# Mutating a minibinder against the ManR PRD domain

The target is the PRD domain of the transcriptional regulator ManR from Bacillus subtilis.

Target sequence: LENAVLPKVVGHLINRVSELKMMDFHKDQDLINGLNIHLNTVLQRLSYDLSVANPMLNDIKKMYPYLFHLIIDVLEDINQTFDLHIPEEEAAYLTLHFQAAIERMQGS

Starting binder sequence: LDPREQVTRDFIAFVAQQGRELRRIQRALRAARTKRQLLAVRQGLAYVLNLMAPFERFAKRLIAAKHPAFSKFKAGRRDAQRTRRETLRELRKA

Backbone model:
């Protein structure tokens, strides 16, 4: 079942982004909860070959180019490991979740 | 063309997309007859609500604070929260 893969995908994402950003995202329960909620729906949609629009995709790429491309790189590893096709529209959604976590850690 | 105008158009499109998704979920709630259907409605509402704070935070960096799209966005959030409460009540009965 695709939802049995969810904890592994979320864990892989948090581990790799934490390593690459040199920040410990494992302590951020808001991020963990948000990623689980988001990716639960994403994985179900992918199992039905449903596409997802992100009207702000290019705005997010322009504002956070380095974080966006870091997440793209991690998603390429995840897609290959778990035989998934999570697209860049979802990377942009994930970028906003991680950006909020970065800002929480930086004393907001 | 002004970059802020393009960001604003994109945010308005996002708000409209969220509104369409919420109306679809509300129709599914009215049609729901099983616990499985209600759980799917709850999942859809969680997805919609989970995106709202990050997108509002992002948009506020780029768009004038009093733009009417923010009022529409917040009204949609209140409506989604009401729909979630209704869904949870129905799940307790199921």
């Amino acid at each position: 079942l695709e939802n049995a893969v969810l904890p592994k995908v979320v864990g892989h994402l948090i581990n790799r982004v934490s390593e690459l950003k040199m920040m410990d995202f494992h302590k951020d329960q808001d991020l963990i909860n948000g990623l689980n909620i988001h990716l639960n729906t994403v994985l179900q949609r992918l199992s039905y070959d449903l596409s997802v629009a992100n009207p702000m995709l290019n705005d997010i790429k322009k504002m956070y180019p380095y974080l966006f491309h870091l997440i793209i790189d991690v998603l390429e590893d995840i897609n290959q490991t778990f035989d998934l096709h999570i697209p860049e529209e979802e990377a942009a959604y994930l970028t906003l979740h991680f950006q909020a976590a970065i800002e929480r850690m930086q004393g907001s | 063309l002004d970059p802020r105008e393009q960001v604003t158009r994109d945010f308005i499109a996002f708000v409209a997309q969220q509104g369409r998704e919420l109306r679809r979920i509300q129709r599914a709630l009215r049609a729901a007859r099983t616990k499985r259907q209600l759980l799917a409605v709850r999942q859809g509402l969680a997805y919609v609500l989970n995106l709202m704070a990050p997108f509002e935070r992002f948009a506020k960096r780029l768009i004038a604070a009093k733009h009417p799209a923010f009022s529409k966005f917040k009204a949609g959030r209140r409506d989604a929260q009401r729909t979630r409460r209704e869904t949870l009540r129905e799940l307790r009965k199921a």

However plausible they look, the structures and binding effects described here are all computed, not measured.

## Trial 1: L51V

What happens when L51, in the binder's second helix, is shortened to valine?

Result: L51V is predicted to be harmful, and the starting design remains the parent sequence. Both side chains rest against target Y93, though the shorter valine may cover its ring less well. Farther along the helix, binder F55 gains target N54 while binder R61 loses target M63.

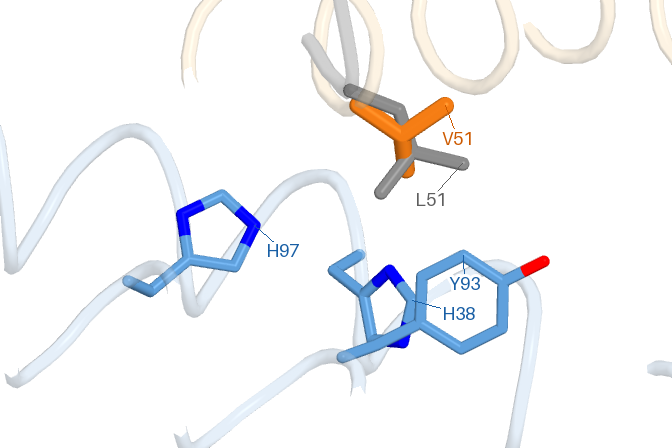
L51V near target H38, Y93 and H97, with the old side chain gray, the new one orange and target residues blue. Each close-up shows one of several predicted models, with close polar atoms joined by dashes; the description keeps to bonds found in a majority of the models.

## Trial 2: R61F

Can phenylalanine stand in for arginine at position 61 of helix 2?

Result: R61F is a predicted loss and is dropped. Arginine lies against target M63 and forms a salt bridge with E103, whereas phenylalanine only grazes these two and Y64. Losing the charge pair without gaining firm packing is the likely cost.

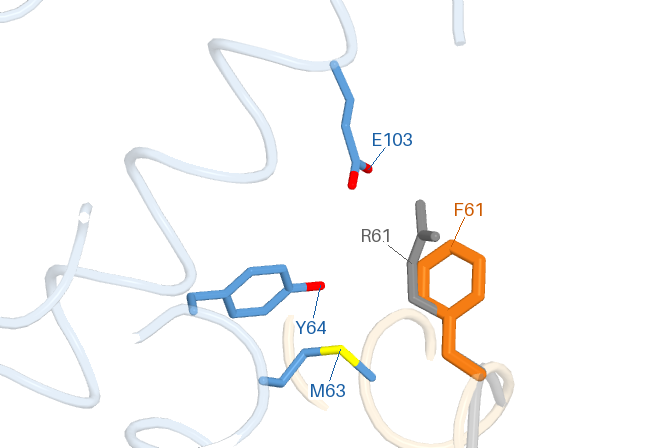
R61F beside target M63, Y64 and E103.

## Trial 3: F55I

How does the binder respond when F55 in helix 2 becomes isoleucine?

Result: A predicted gain brings F55I into the parent sequence. Isoleucine gives up target I60 but keeps M56, Y93 and L96. In helix 1, binder V7 now reaches target D59, and binder F14 reaches target M56 and Y93. The smaller hydrophobic side chain may let that neighboring helix settle closer.

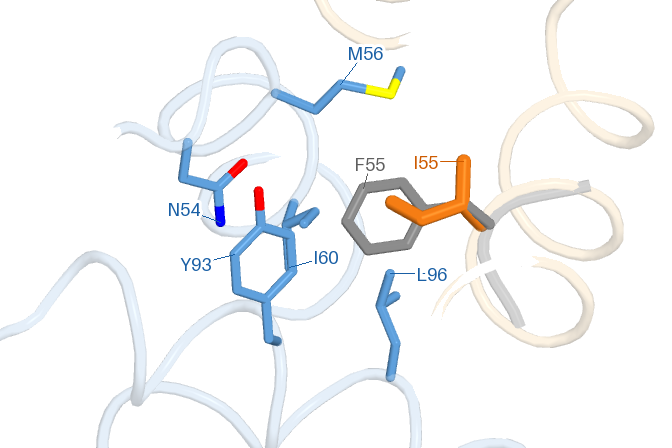
F55I among target M56, I60, Y93 and L96.

## Trial 4: Y47D, P54F and R57S

What comes of combining Y47D, P54F and R57S along helix 2?

Result: The set is predicted to be very harmful, so none is kept. D47 makes a salt bridge with target R45, and F54 extends beyond target L96 to H97 and A100. However, S57 loses arginine's bridge to target E103, and binder F14 leaves target M56 and Y93. Attractive new contacts need not add up to a better interface, though no single mutation can be blamed here.

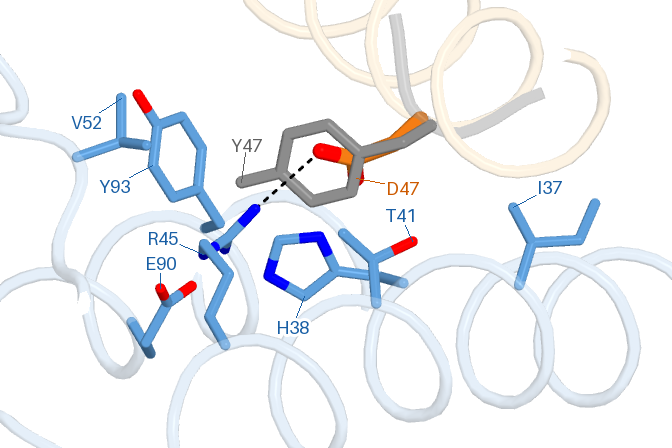
Y47D with target residues including H38, T41 and R45.

## Trial 5: Q43L, N50A and I55W

How does helix 2 fare with the more hydrophobic Q43L and N50A, alongside I55W?

Result: The predicted loss is large, and the parent sequence stands. The variant cannot be placed reliably on the target. In the parent, Q43 hydrogen-bonds to target T41 and Q44, and N50 to the backbone of target G34. Neither new side chain can do this, and tryptophan may crowd a site where isoleucine outperforms phenylalanine.

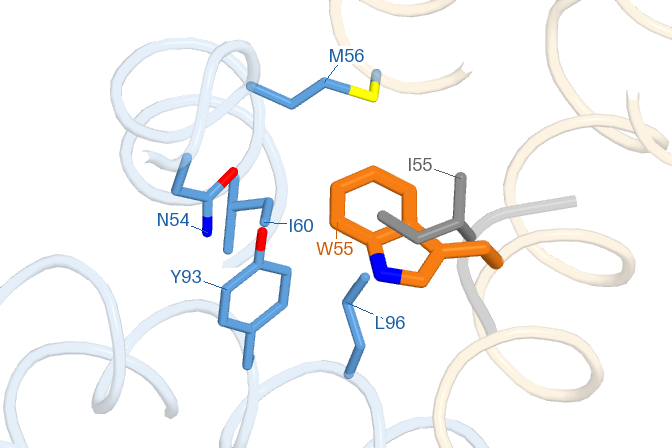
I55W amid target M56, I60, Y93 and L96.

## Trial 6: V7I, F73H and G76L

What is the effect of V7I in helix 1 with F73H and G76L in helix 3?

Result: Together they are predicted to be harmless, but they bring no advantage and are left out. I7 touches target D59 as valine does. Positions 73 and 76 have no lasting contact with the target before or after, which fits the neutral outcome.

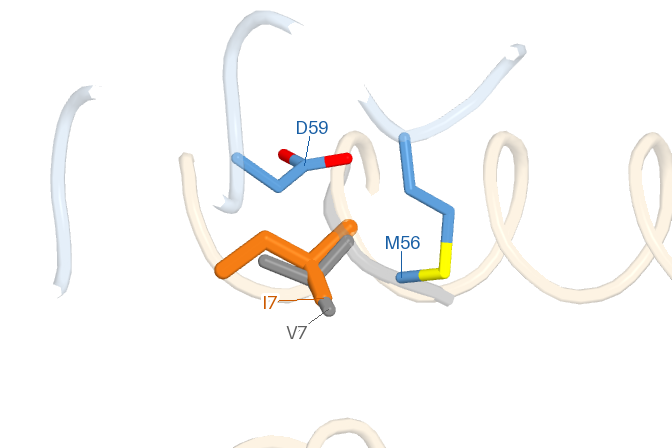
V7I next to target M56 and D59.

## Trial 7: Y47G, P54I and I55V

Where do Y47G, P54I and I55V, all in helix 2, take the design?

Result: They yield a slight predicted gain, and all three enter the parent sequence. Glycine gives up tyrosine's packing against target H38, T41 and R45, along with its hydrogen bond to R45. V55 retains only target Y93, while I54 adds target H97 to proline's contact with L96.

Replacing a proline within a helix restores a backbone hydrogen-bond donor, which might help offset the lost packing. The trial does not separate the three contributions.

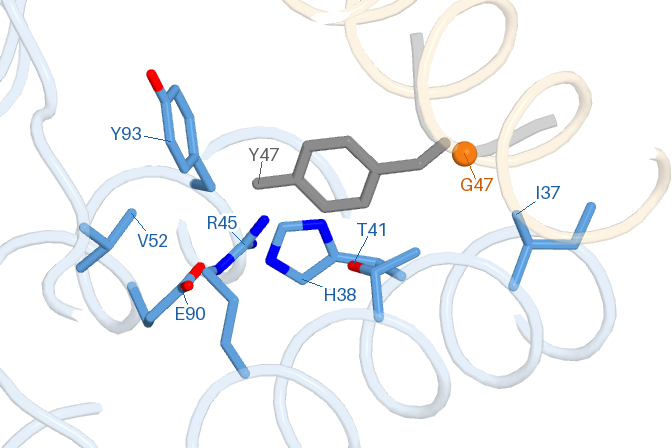
Y47G near target I37, H38, T41 and R45.

## Trial 8: R61K

Does it matter whether binder position 61 carries arginine or lysine?

Result: R61K is predicted to be harmless, and the parent sequence keeps arginine. Lysine preserves the salt bridge with target E103 and adds a hydrogen bond to Y64. Set beside R61F, this suggests that a polar partner for E103 matters more than the exact side chain.

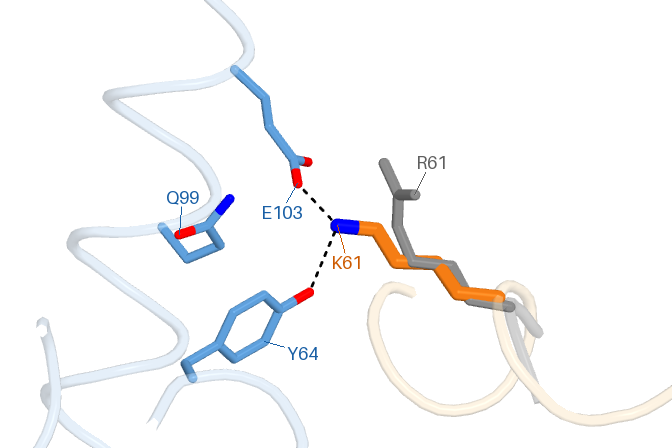
R61K with target Y64, Q99 and E103.

## Trial 9: D10K, F58Y and L62W

What if the charge reversal D10K in helix 1 accompanies F58Y and L62W in helix 2?

Result: This is a predicted loss, and the mutations are discarded. K10 turns a like-charge pairing with target D59 into a salt bridge, and W62 keeps leucine's contact with target M63. Y58, however, loses target D59 and I60, and binder F11 and F14 lose target M56 and P55, respectively. Tyrosine's hydroxyl may suit this largely nonpolar patch poorly, but its effect is not isolated.

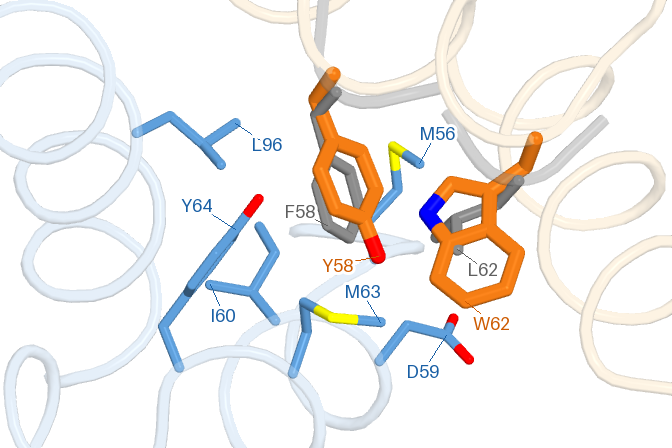
F58Y and L62W beside target M56, D59, I60, M63, Y64 and L96.

## Trial 10: A13V

What does enlarging A13 to valine do in helix 1?

Result: Predicted binding is essentially unchanged, so alanine stays. Either residue sits against target P55. Nearby, binder F14 gains target M56 while binder D10 loses P55, so the extra bulk seems merely to redistribute the packing.

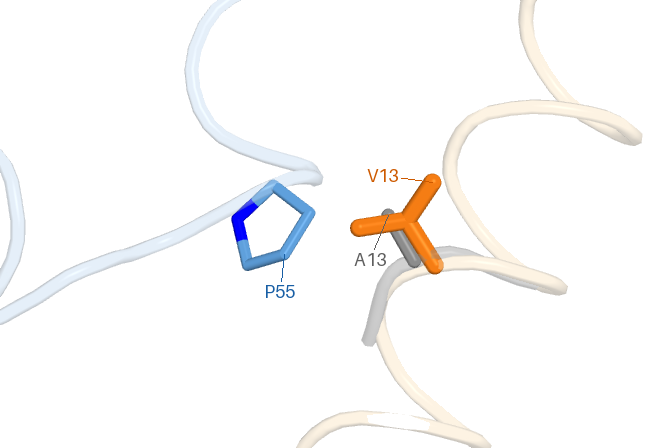
A13V next to target P55.

## Trial 11: D10W

How does tryptophan compare with aspartate at position 10 of helix 1?

Result: D10W is predicted to be very harmful and is not retained. Tryptophan still touches target P55 and M56, and it removes the negative charge beside target D59. Yet binder F11 loses M56, and binder A13 and F14 both lose P55. The large ring probably displaces its neighbors, outweighing any relief from repulsion.

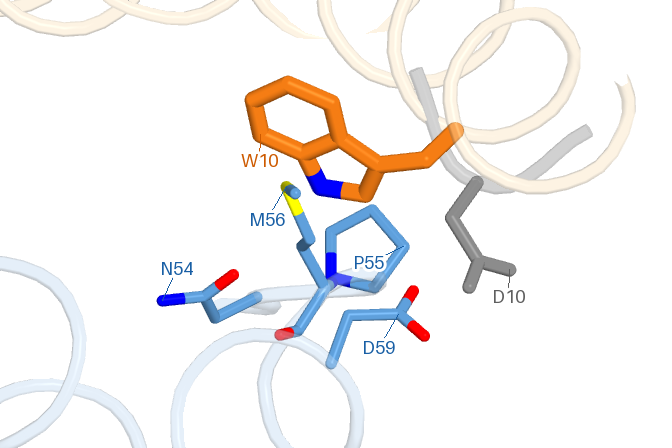
D10W near target N54, P55, M56 and D59.

## Trial 12: D10L, N50M and I54M

What follows from pairing D10L in helix 1 with N50M and I54M in helix 2?

Result: A large predicted loss rules out the set. No dependable bound arrangement emerges, so only the parent's contacts offer clues. M50 cannot reproduce asparagine's hydrogen bond to the backbone of target G34. The other mutations may disturb packing around target P55 and M56 (position 10) or L96 and H97 (position 54).

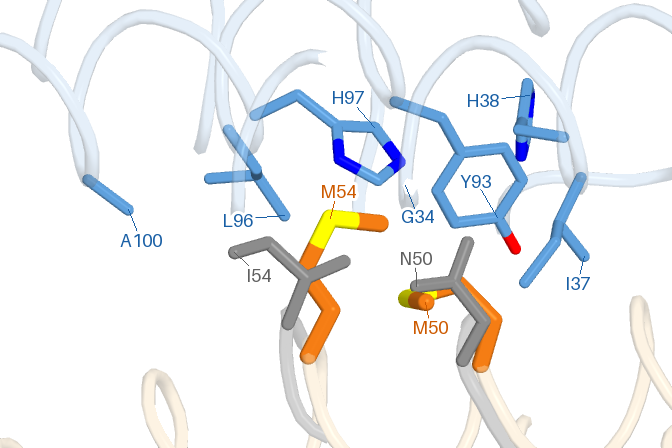
N50M and I54M with target G34, I37, L96 and H97.

## Trial 13: Q17Y, A46Q and F58R

How does the design respond to Q17Y in helix 1 plus A46Q and F58R in helix 2?

Result: The combination is predicted to be strongly harmful and is set aside. Its position on the target is uncertain. In the parent, Q17 hydrogen-bonds to the backbone of target A53, A46 just brushes target I37, and F58 nestles among target M56, D59, I60, M63, Y64 and L96. Putting a charge into that mostly hydrophobic site is one plausible cause.

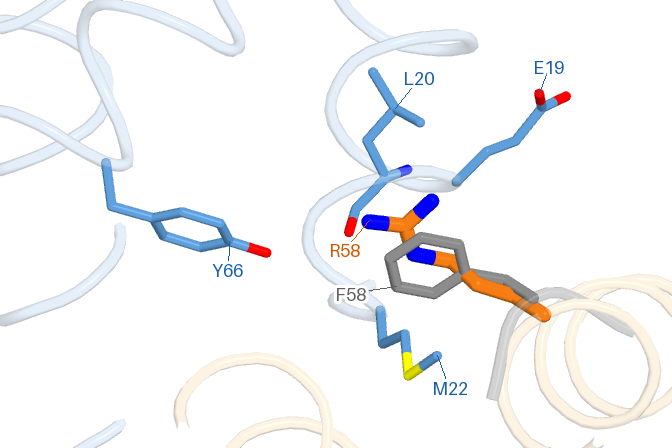
F58R, with the old binder laid onto the new pose, near target E19, L20, M22 and Y66.

## Trial 14: G47F, I54S and R61Y

What is the net effect of G47F, I54S and R61Y in helix 2?

Result: Neither a gain nor a loss is predicted, and the parent sequence is unchanged. F47 recovers packing against target H38, T41 and R45, while S54 keeps target L96 but loses H97. Y61 replaces the salt bridge to target E103 with a hydrogen bond and packing. Benefits and costs may cancel.

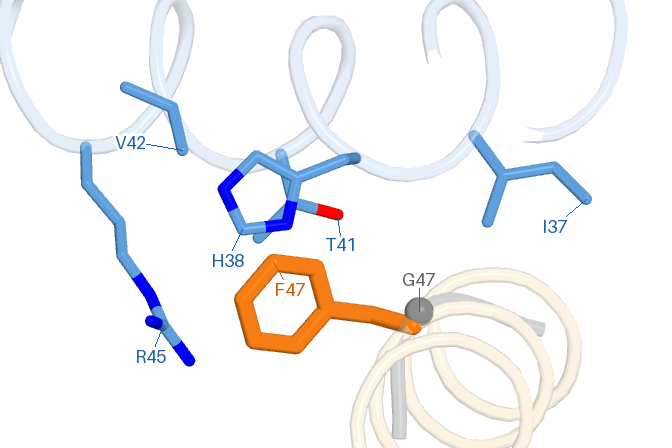
G47F beside target H38, T41 and R45.

## Trial 15: R57W

What happens if R57 in helix 2 becomes tryptophan?

Result: R57W is predicted to be harmless, though it is not adopted here. Arginine touches target A100 and forms a salt bridge with E103, whereas tryptophan lies across Q99, A100 and E103. Its broad ring appears to compensate for the missing charge pair.

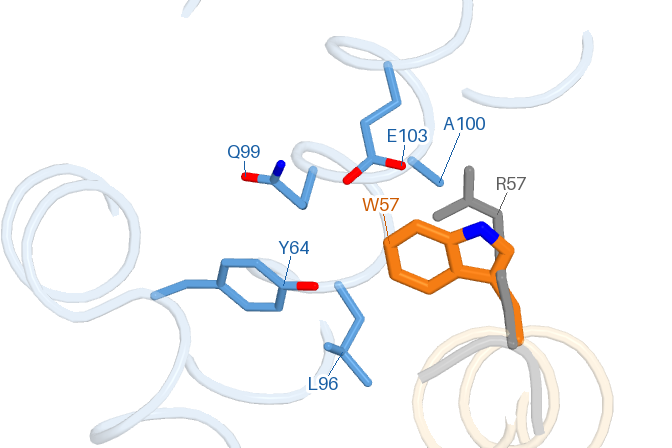
R57W near target L96, Q99, A100 and E103.

## Trial 16: Q43L

What does the helix 2 mutation Q43L do by itself?

Result: The prediction is neutral, and glutamine remains. Leucine trades a hydrogen bond to target N40 for packing against N40 and T41. This suggests that Q43L alone does not explain the loss in trial 5, although the parent sequence differs.

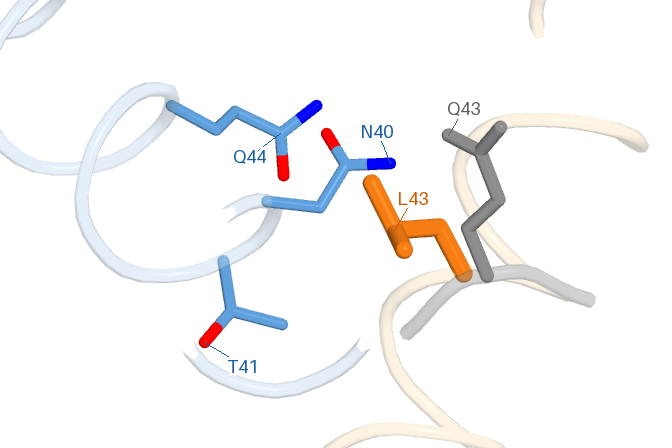
Q43L with target N40, T41 and Q44.

## Trial 17: Q6I, R57W and R61K

How do R57W and R61K behave together, with Q6I added in helix 1?

Result: The trio is predicted to be slightly helpful and joins the parent sequence. W57 exchanges its salt bridge for packing across target L96, Q99, A100 and E103, while K61 maintains a bridge to E103. Position 6 only skims target D59 with either side chain. Since R57W and R61K are each neutral alone and Q6I is not tested separately, the gain belongs to the combination.

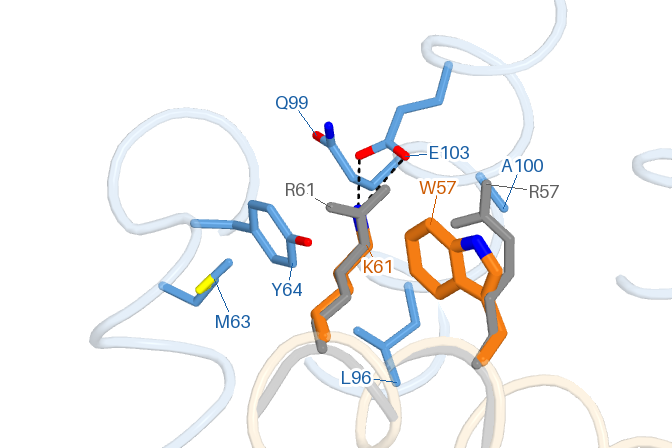
R57W and R61K beside target Y64, L96, Q99, A100 and E103.

## Trial 18: F14R, Q17Y and I54Y

What comes of F14R and Q17Y in helix 1 with I54Y in helix 2?

Result: They bring a large predicted loss and are rejected. The modelled placement is too uncertain to interpret. In the parent, F14 rests on target P55 and Y93, Q17 bonds to the backbone of target A53, and I54 meets target L96 and H97. A new charge and two bulky rings could upset any of these contacts.

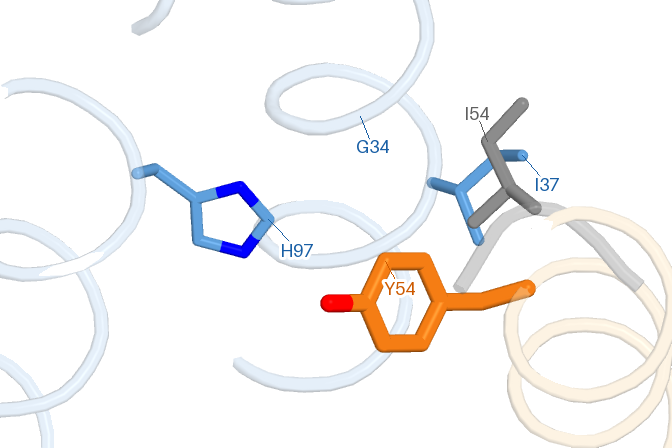
I54Y, with the old binder laid onto the new pose, near target G34, I37 and H97.

## The final design

The best design is the parent sequence after trial 17, carrying Q6I, Y47G, P54I, F55V (by way of isoleucine), R57W and R61K. It is predicted to bind far better than the start, and its interface is modelled with confidence.

Final binder sequence: LDPREIVTRDFIAFVAQQGRELRRIQRALRAARTKRQLLAVRQGLAGVLNLMAIVEWFAKKLIAAKHPAFSKFKAGRRDAQRTRRETLRELRKA

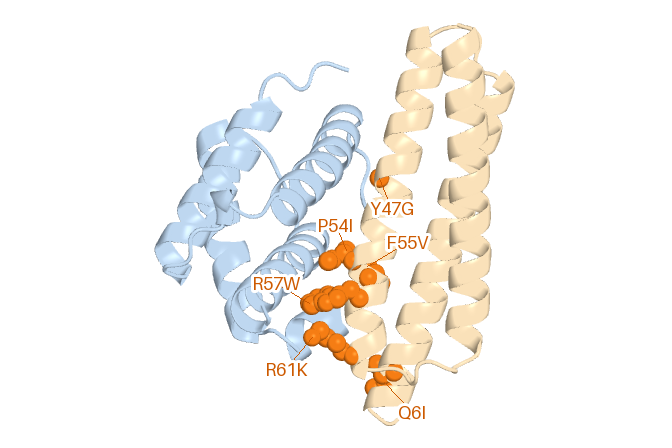
The whole final complex, with the target pale blue, the binder pale orange and side chains that differ from the start as orange spheres.

## What this target wants from a binder

The predictions favor a hydrophobic face on binder helix 2, with side chains sized to each site. Binder F58 fills the patch around target M56, I60, Y64 and L96, and binder L62 covers target M63. Against target Y93, position 51 prefers leucine to valine, while position 55 prefers isoleucine to phenylalanine and accepts valine in combination. Binder I54 covers target L96 and H97. From helix 1, binder F11, A13 and F14 gather around target P55 and M56.

Around this core, the favored designs keep a polar partner for target E103 at position 61, with arginine or lysine both suitable, and either arginine or tryptophan at 57. They also retain the hydrogen bonds from binder Q17 and N50 to the target backbone. Every variant replacing either amide fares much worse, though always with other mutations present. Positions 13 and 43 tolerate the modest nonpolar swaps tried.

The predictions argue against tryptophan at position 10, despite the aspartate's unfavorable charge, and against phenylalanine at 61. Less directly, they also discourage arginine in place of binder F14 or F58, and tryptophan at 55.